User: How can a small protein grip a site where exposed hydrophobic side chains sit among serines, lysines and backbone groups that need polar partners? The target is an XRE family transcriptional regulator from Campylobacterales.

Target sequence: MKDIENLNKDYVQNLYITIGKNVKKIREEKKVSQLALAQAIGHKSVTVISCCEICYKNYHFNIEHLAKIAYVLDVDIEDFFKIK

Starting minibinder: SEAAEIVKKAYKVAKKSIKNAKSPEEKKKAQLQLINFGIFAYNYAVYGPEHASLSDLEEFAAYVENKGEGEEVPFDEEEGEEMLDEAIEILENQ

Model: It has to cover the hydrophobic surface while replacing the hydrogen bonds that polar groups make with water. This binder lays helices 2 and 3 across target L35, V46, I54 and Y56, while a loop runs past target H43, K44 and S45. All structures and binding outcomes here are computed, not measured.

User: What does D56Q do to the binder?

Model: Predicted affinity decreases. In helix 3, D56 rests against target Q34 and hydrogen-bonds to its backbone. Glutamine keeps the packing but loses the bond, perhaps because it is longer and uncharged. The start remains the best design so far.

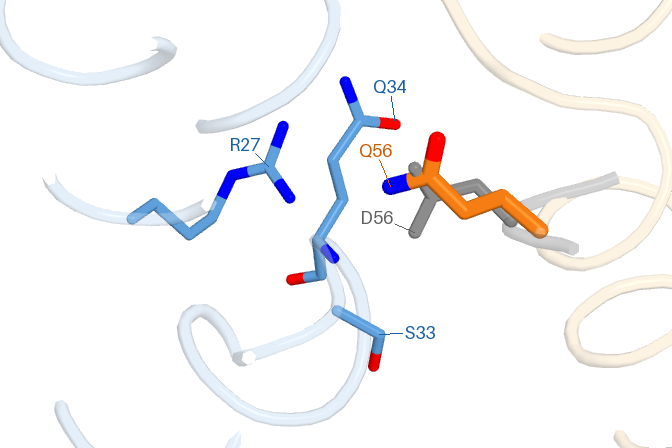
D56Q near target R27, S33 and Q34, with the old side chain gray, the new one orange and target residues blue. Throughout, dashed lines are the polar contacts of just the one model drawn; only those that persist from model to model count as bonds in the text.

User: What about Y42M+F75Q?

Model: This variant is predicted to bind worse and is dropped. Loop residue F75 lies against target C51, Y56, K57 and Y59, whereas glutamine only grazes K57. In helix 2, Y42M removes a faint contact with target Y56. Either change could be responsible.

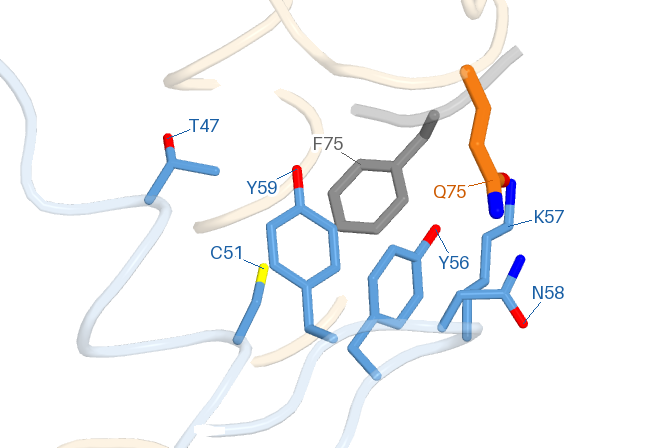
F75Q beside target C51, Y56, K57 and Y59.

User: And D56T+F60I?

Model: Predicted binding is greatly reduced, so the start stands. The original helix 3 residues meet target Q34 and V46, respectively. The variant cannot be placed reliably on the target, leaving no new contacts to explain the loss.

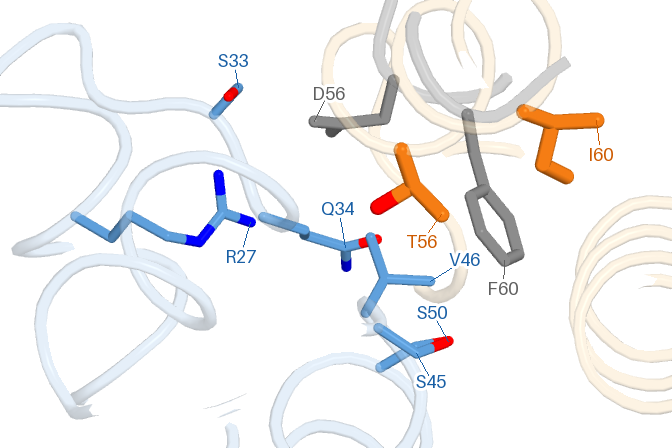
D56T+F60I laid onto the earlier design's pose, near target Q34 and V46.

User: How does K67G+F75E fare?

Model: Predicted affinity increases, making this the best design so far. Loop position 67 has no lasting target contact before or after, and E75 gives up the phenylalanine's packing without a steady replacement in this model. Elsewhere, binder N36 gains a hydrogen bond to target T47, and binder Y63 settles against target K44. A more flexible, more polar loop may help the binder seat itself, but neither change can be credited alone.

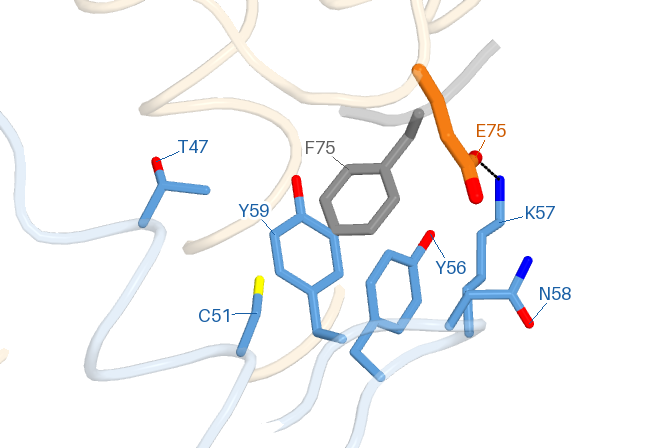
F75E with target C51, Y56, K57 and Y59.

User: With those carried forward, what does D76T do?

Model: It is predicted to bind worse and is set aside. Neither side chain at this loop position holds on to the target. Binder E78 loses its salt bridge to target K57, suggesting an indirect effect.

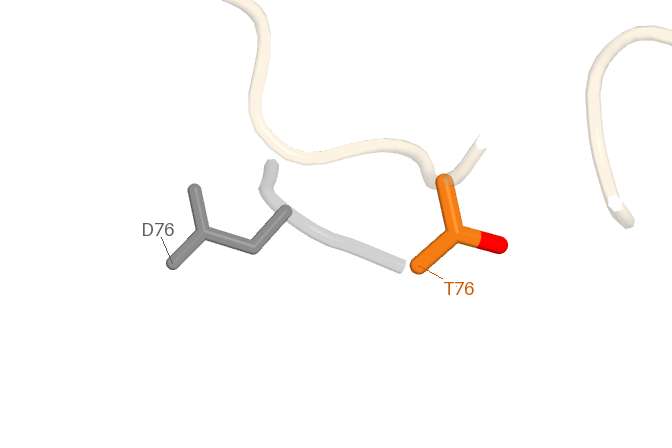
D76T, with the old binder laid onto the new pose and no target residue close enough to draw.

User: What happens with F60V+D76T?

Model: Predicted binding is improved, and both changes join the best design so far. Valine in helix 3 touches target V46 as phenylalanine does, while T76 still has no steady partner. Since D76T alone is unfavorable, the gain points to F60V. A compact hydrophobic group may fit here more easily than a ring.

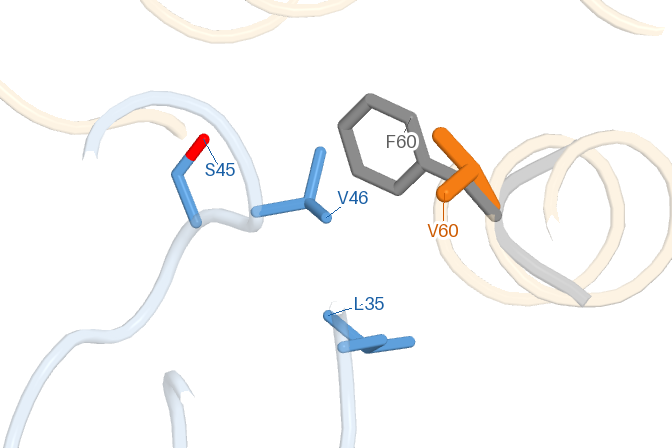
F60V near target L35, S45 and V46.

User: From there, what about F40V+P74M?

Model: Predicted affinity decreases sharply, and neither change is kept. F40 in helix 2 spans target V46 and S50, but valine reaches only V46. In the loop, methionine loses proline's contact with target Y59. Contacts with target Q34 and S45 also fall away, although binder M83 now meets target Y56. Reduced coverage and a looser loop may both contribute.

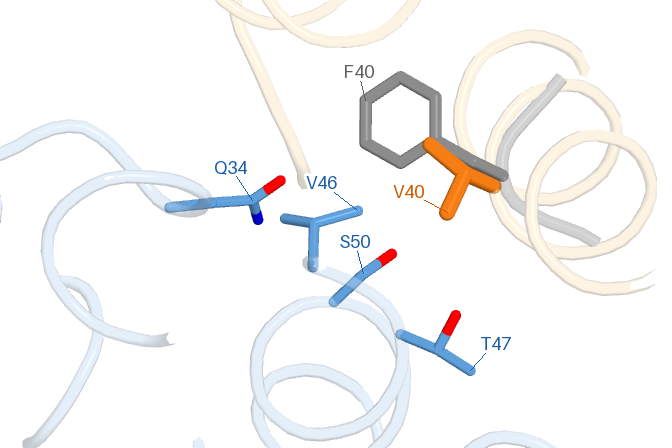
F40V beside target V46, T47 and S50.

User: How about E50L+D56Y?

Model: The pair is predicted to bind worse and is discarded. Loop residue E50 only brushes target K24 and I54, while L50 bonds to K24 through its own backbone. Y56 trades aspartate's hold on target Q34 for a hydrogen bond to target R27 and packing against S33. The new contacts apparently do not make up for the old.

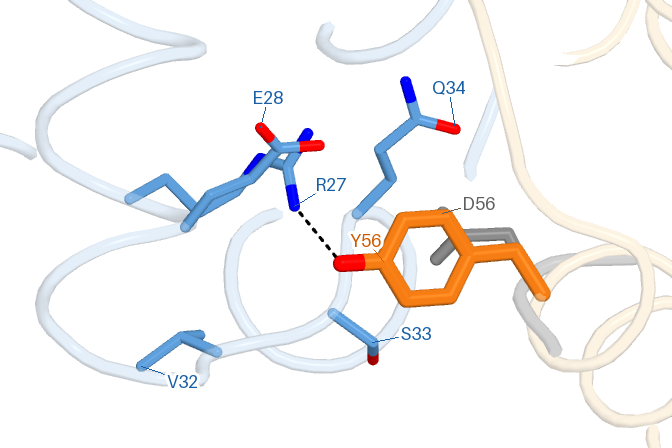
D56Y with target R27, S33 and Q34.

User: What comes of N43F+P74M?

Model: Predicted binding is greatly reduced, so the best design so far is unchanged. N43 in helix 2 touches target I54 and Y56, and phenylalanine adds S50 and C51. However, binder I39 loses target Y56, binder D56 loses target Q34, and M74 again lacks proline's contact. The ring may displace its neighbors, though its effect cannot be separated from that of P74M.

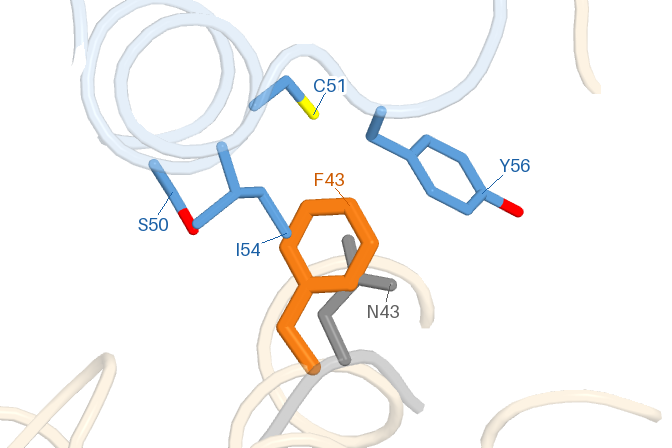
N43F among target S50, C51, I54 and Y56.

User: And E77Y?

Model: This variant is predicted to bind better and becomes the best design so far. Neither glutamate nor tyrosine at this helix 4 position contacts the target consistently, and binder E71 loses a hydrogen bond to the backbone of target S45. The contacts do not explain the gain.

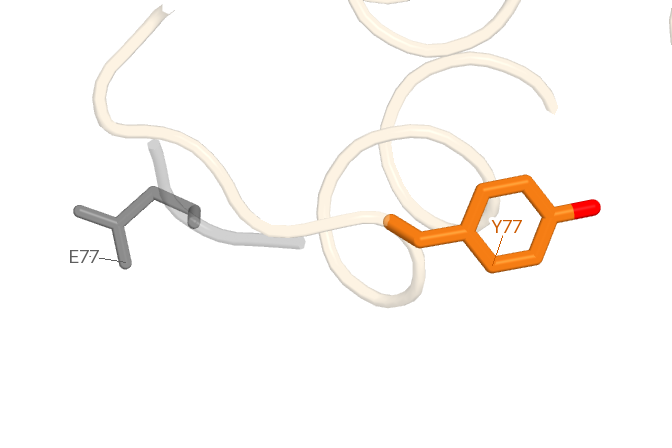
E77Y, with the old binder laid onto the new pose and no target residue near enough to show.

User: What does F40L do on that background?

Model: Predicted affinity decreases steeply, so F40 stays. Like valine, leucine keeps target V46 but misses S50. Here the change comes alone, which suggests that hydrophobicity is insufficient and that this patch suits the reach and flat face of the ring.

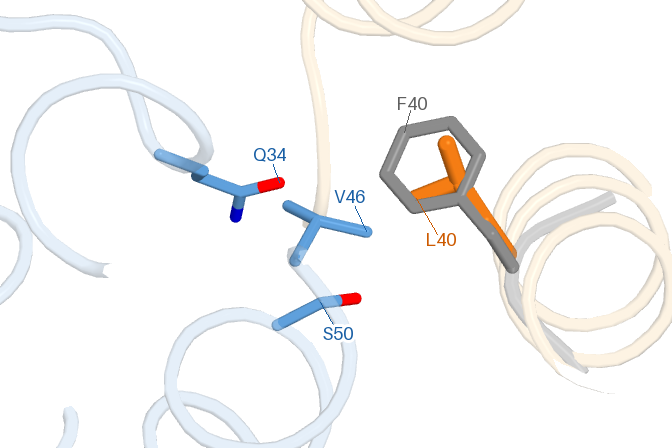
F40L near target Q34, V46 and S50.

User: How does N43Y+E71H compare?

Model: It is predicted to bind far worse and is not retained. Beforehand, N43 sits against target I54 and Y56, while loop residue E71 lies along target H43, K44 and S45, hydrogen-bonding to H43 and the K44 backbone. The variant has no dependable bound arrangement, so crowding at 43 and loss of the carboxylate at 71 are only possible causes.

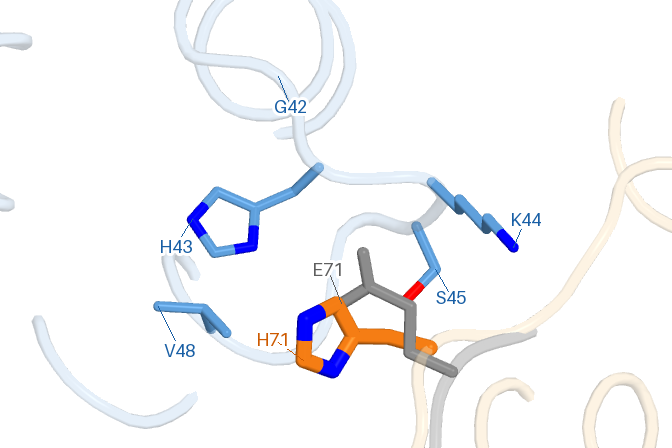
E71H beside target H43, K44 and S45.

User: What about A52G+G70A?

Model: Predicted binding is reduced, and both loop changes are left behind. Position 52 goes from skimming target K24 and Q34 to skimming only Q34, while position 70 adds a light touch on target K44 to that on S45. Binder Y63 and E71 lose packing against target K44 and S45, respectively. Moving a glycine may alter which loop shapes are comfortable.

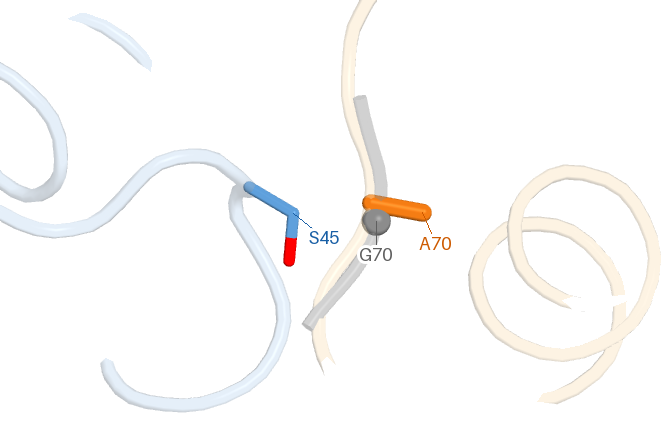
G70A next to target S45.

User: What is the effect of N36D?

Model: Predicted affinity decreases, so helix 2 keeps N36. Both side chains hydrogen-bond to target S45 and T47. Aspartate also presses against S45, while binder E71 stops doing so. One plausible cost is that a charged group is harder to take out of water than a neutral amide.

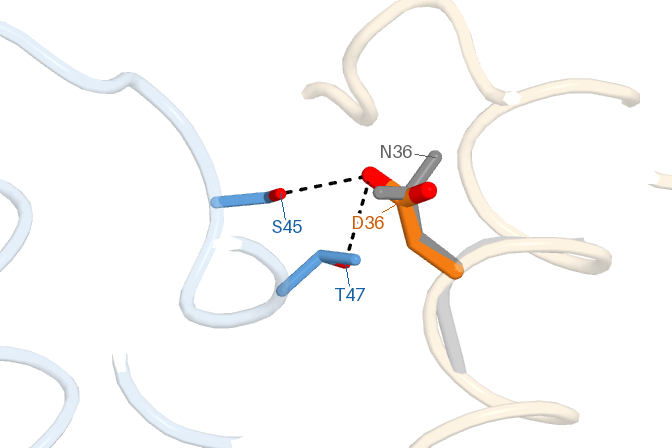
N36D with target S45 and T47.

User: And H51K+V60Y?

Model: This combination is predicted to bind much worse and is dropped. Loop residue H51 rests on target S50 and I54, and its backbone bonds to target K24 and Q34. Lysine retains only the I54 contact. Y60 reaches beyond target V46 to L35 and S45, so lost loop anchoring, excess bulk at 60, or both could be responsible.

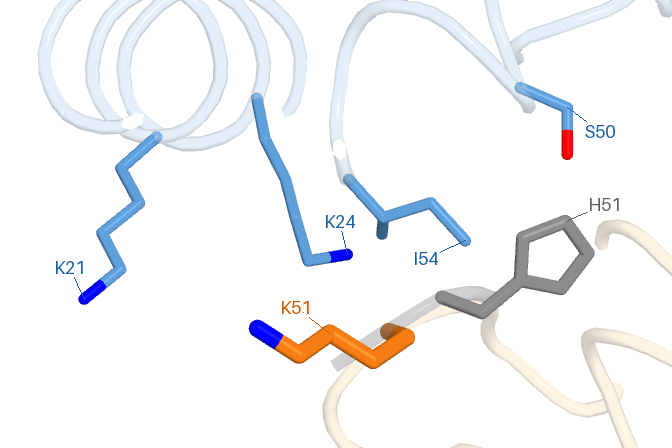
H51K near target K24, S50 and I54.

User: How does N36L+E71P fare?

Model: Predicted binding is strongly reduced, and neither change is adopted. Leucine touches target T47, but its side chain cannot make asparagine's hydrogen bonds. Proline loses glutamate's bonds to target H43 and K44 and scarcely reaches S45. A salt bridge that binder E75 makes with target K57 in the best design so far also disappears. Both changes probably leave polar groups without partners.

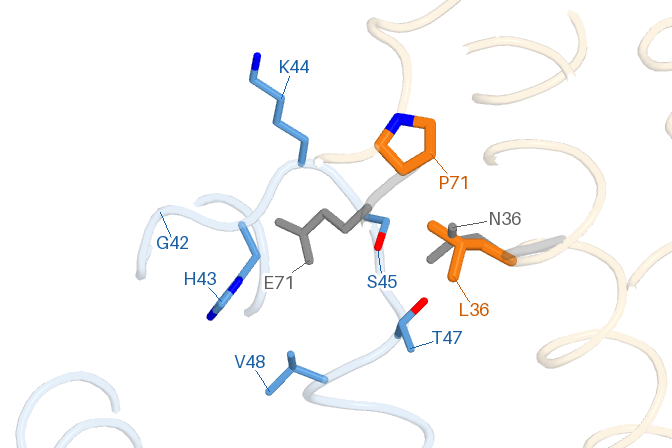
N36L+E71P with target H43, K44, S45 and T47.

User: Which design is best overall?

Model: The one carrying F60V+K67G+F75E+D76T+E77Y. It is predicted to bind far better than the start, and its interface is modelled with confidence.

Final sequence: SEAAEIVKKAYKVAKKSIKNAKSPEEKKKAQLQLINFGIFAYNYAVYGPEHASLSDLEEVAAYVENGGEGEEVPETYEEGEEMLDEAIEILENQ

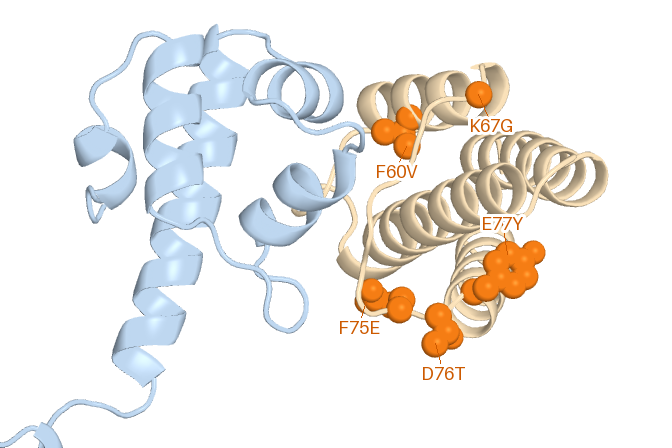
The whole final complex, with the target pale blue, the binder pale orange and side chains that differ from the start as orange spheres.

User: What does this target want from a binder?

Model: The predictions favor close packing bordered by well-placed polar groups. In helix 2, that means an aromatic F40 across target V46 and S50, and a neutral amide at 36 for target S45 and T47. Binder I39, N43 and Y47 cover the patch formed by target I54 and Y56, with binder H51 anchoring the adjoining loop.

In helix 3, they favor a short carboxylate at 56 for the backbone of target Q34 and a compact valine at 60, while binder E59 and Y63 cover target L35. Acidic binder residues E69, E71 and E75 complement target K44, H43 and K57. Y77 is also favored, without a direct contact to explain it.

The single changes argue against replacing the ring at 40 with a smaller aliphatic group, adding negative charge at 36, or putting a longer amide at 56. More tentatively, because the evidence comes from pairs, the predictions favor avoiding aromatic rings at 43, tyrosine at 60, and the loss of binder H51, E71 or P74.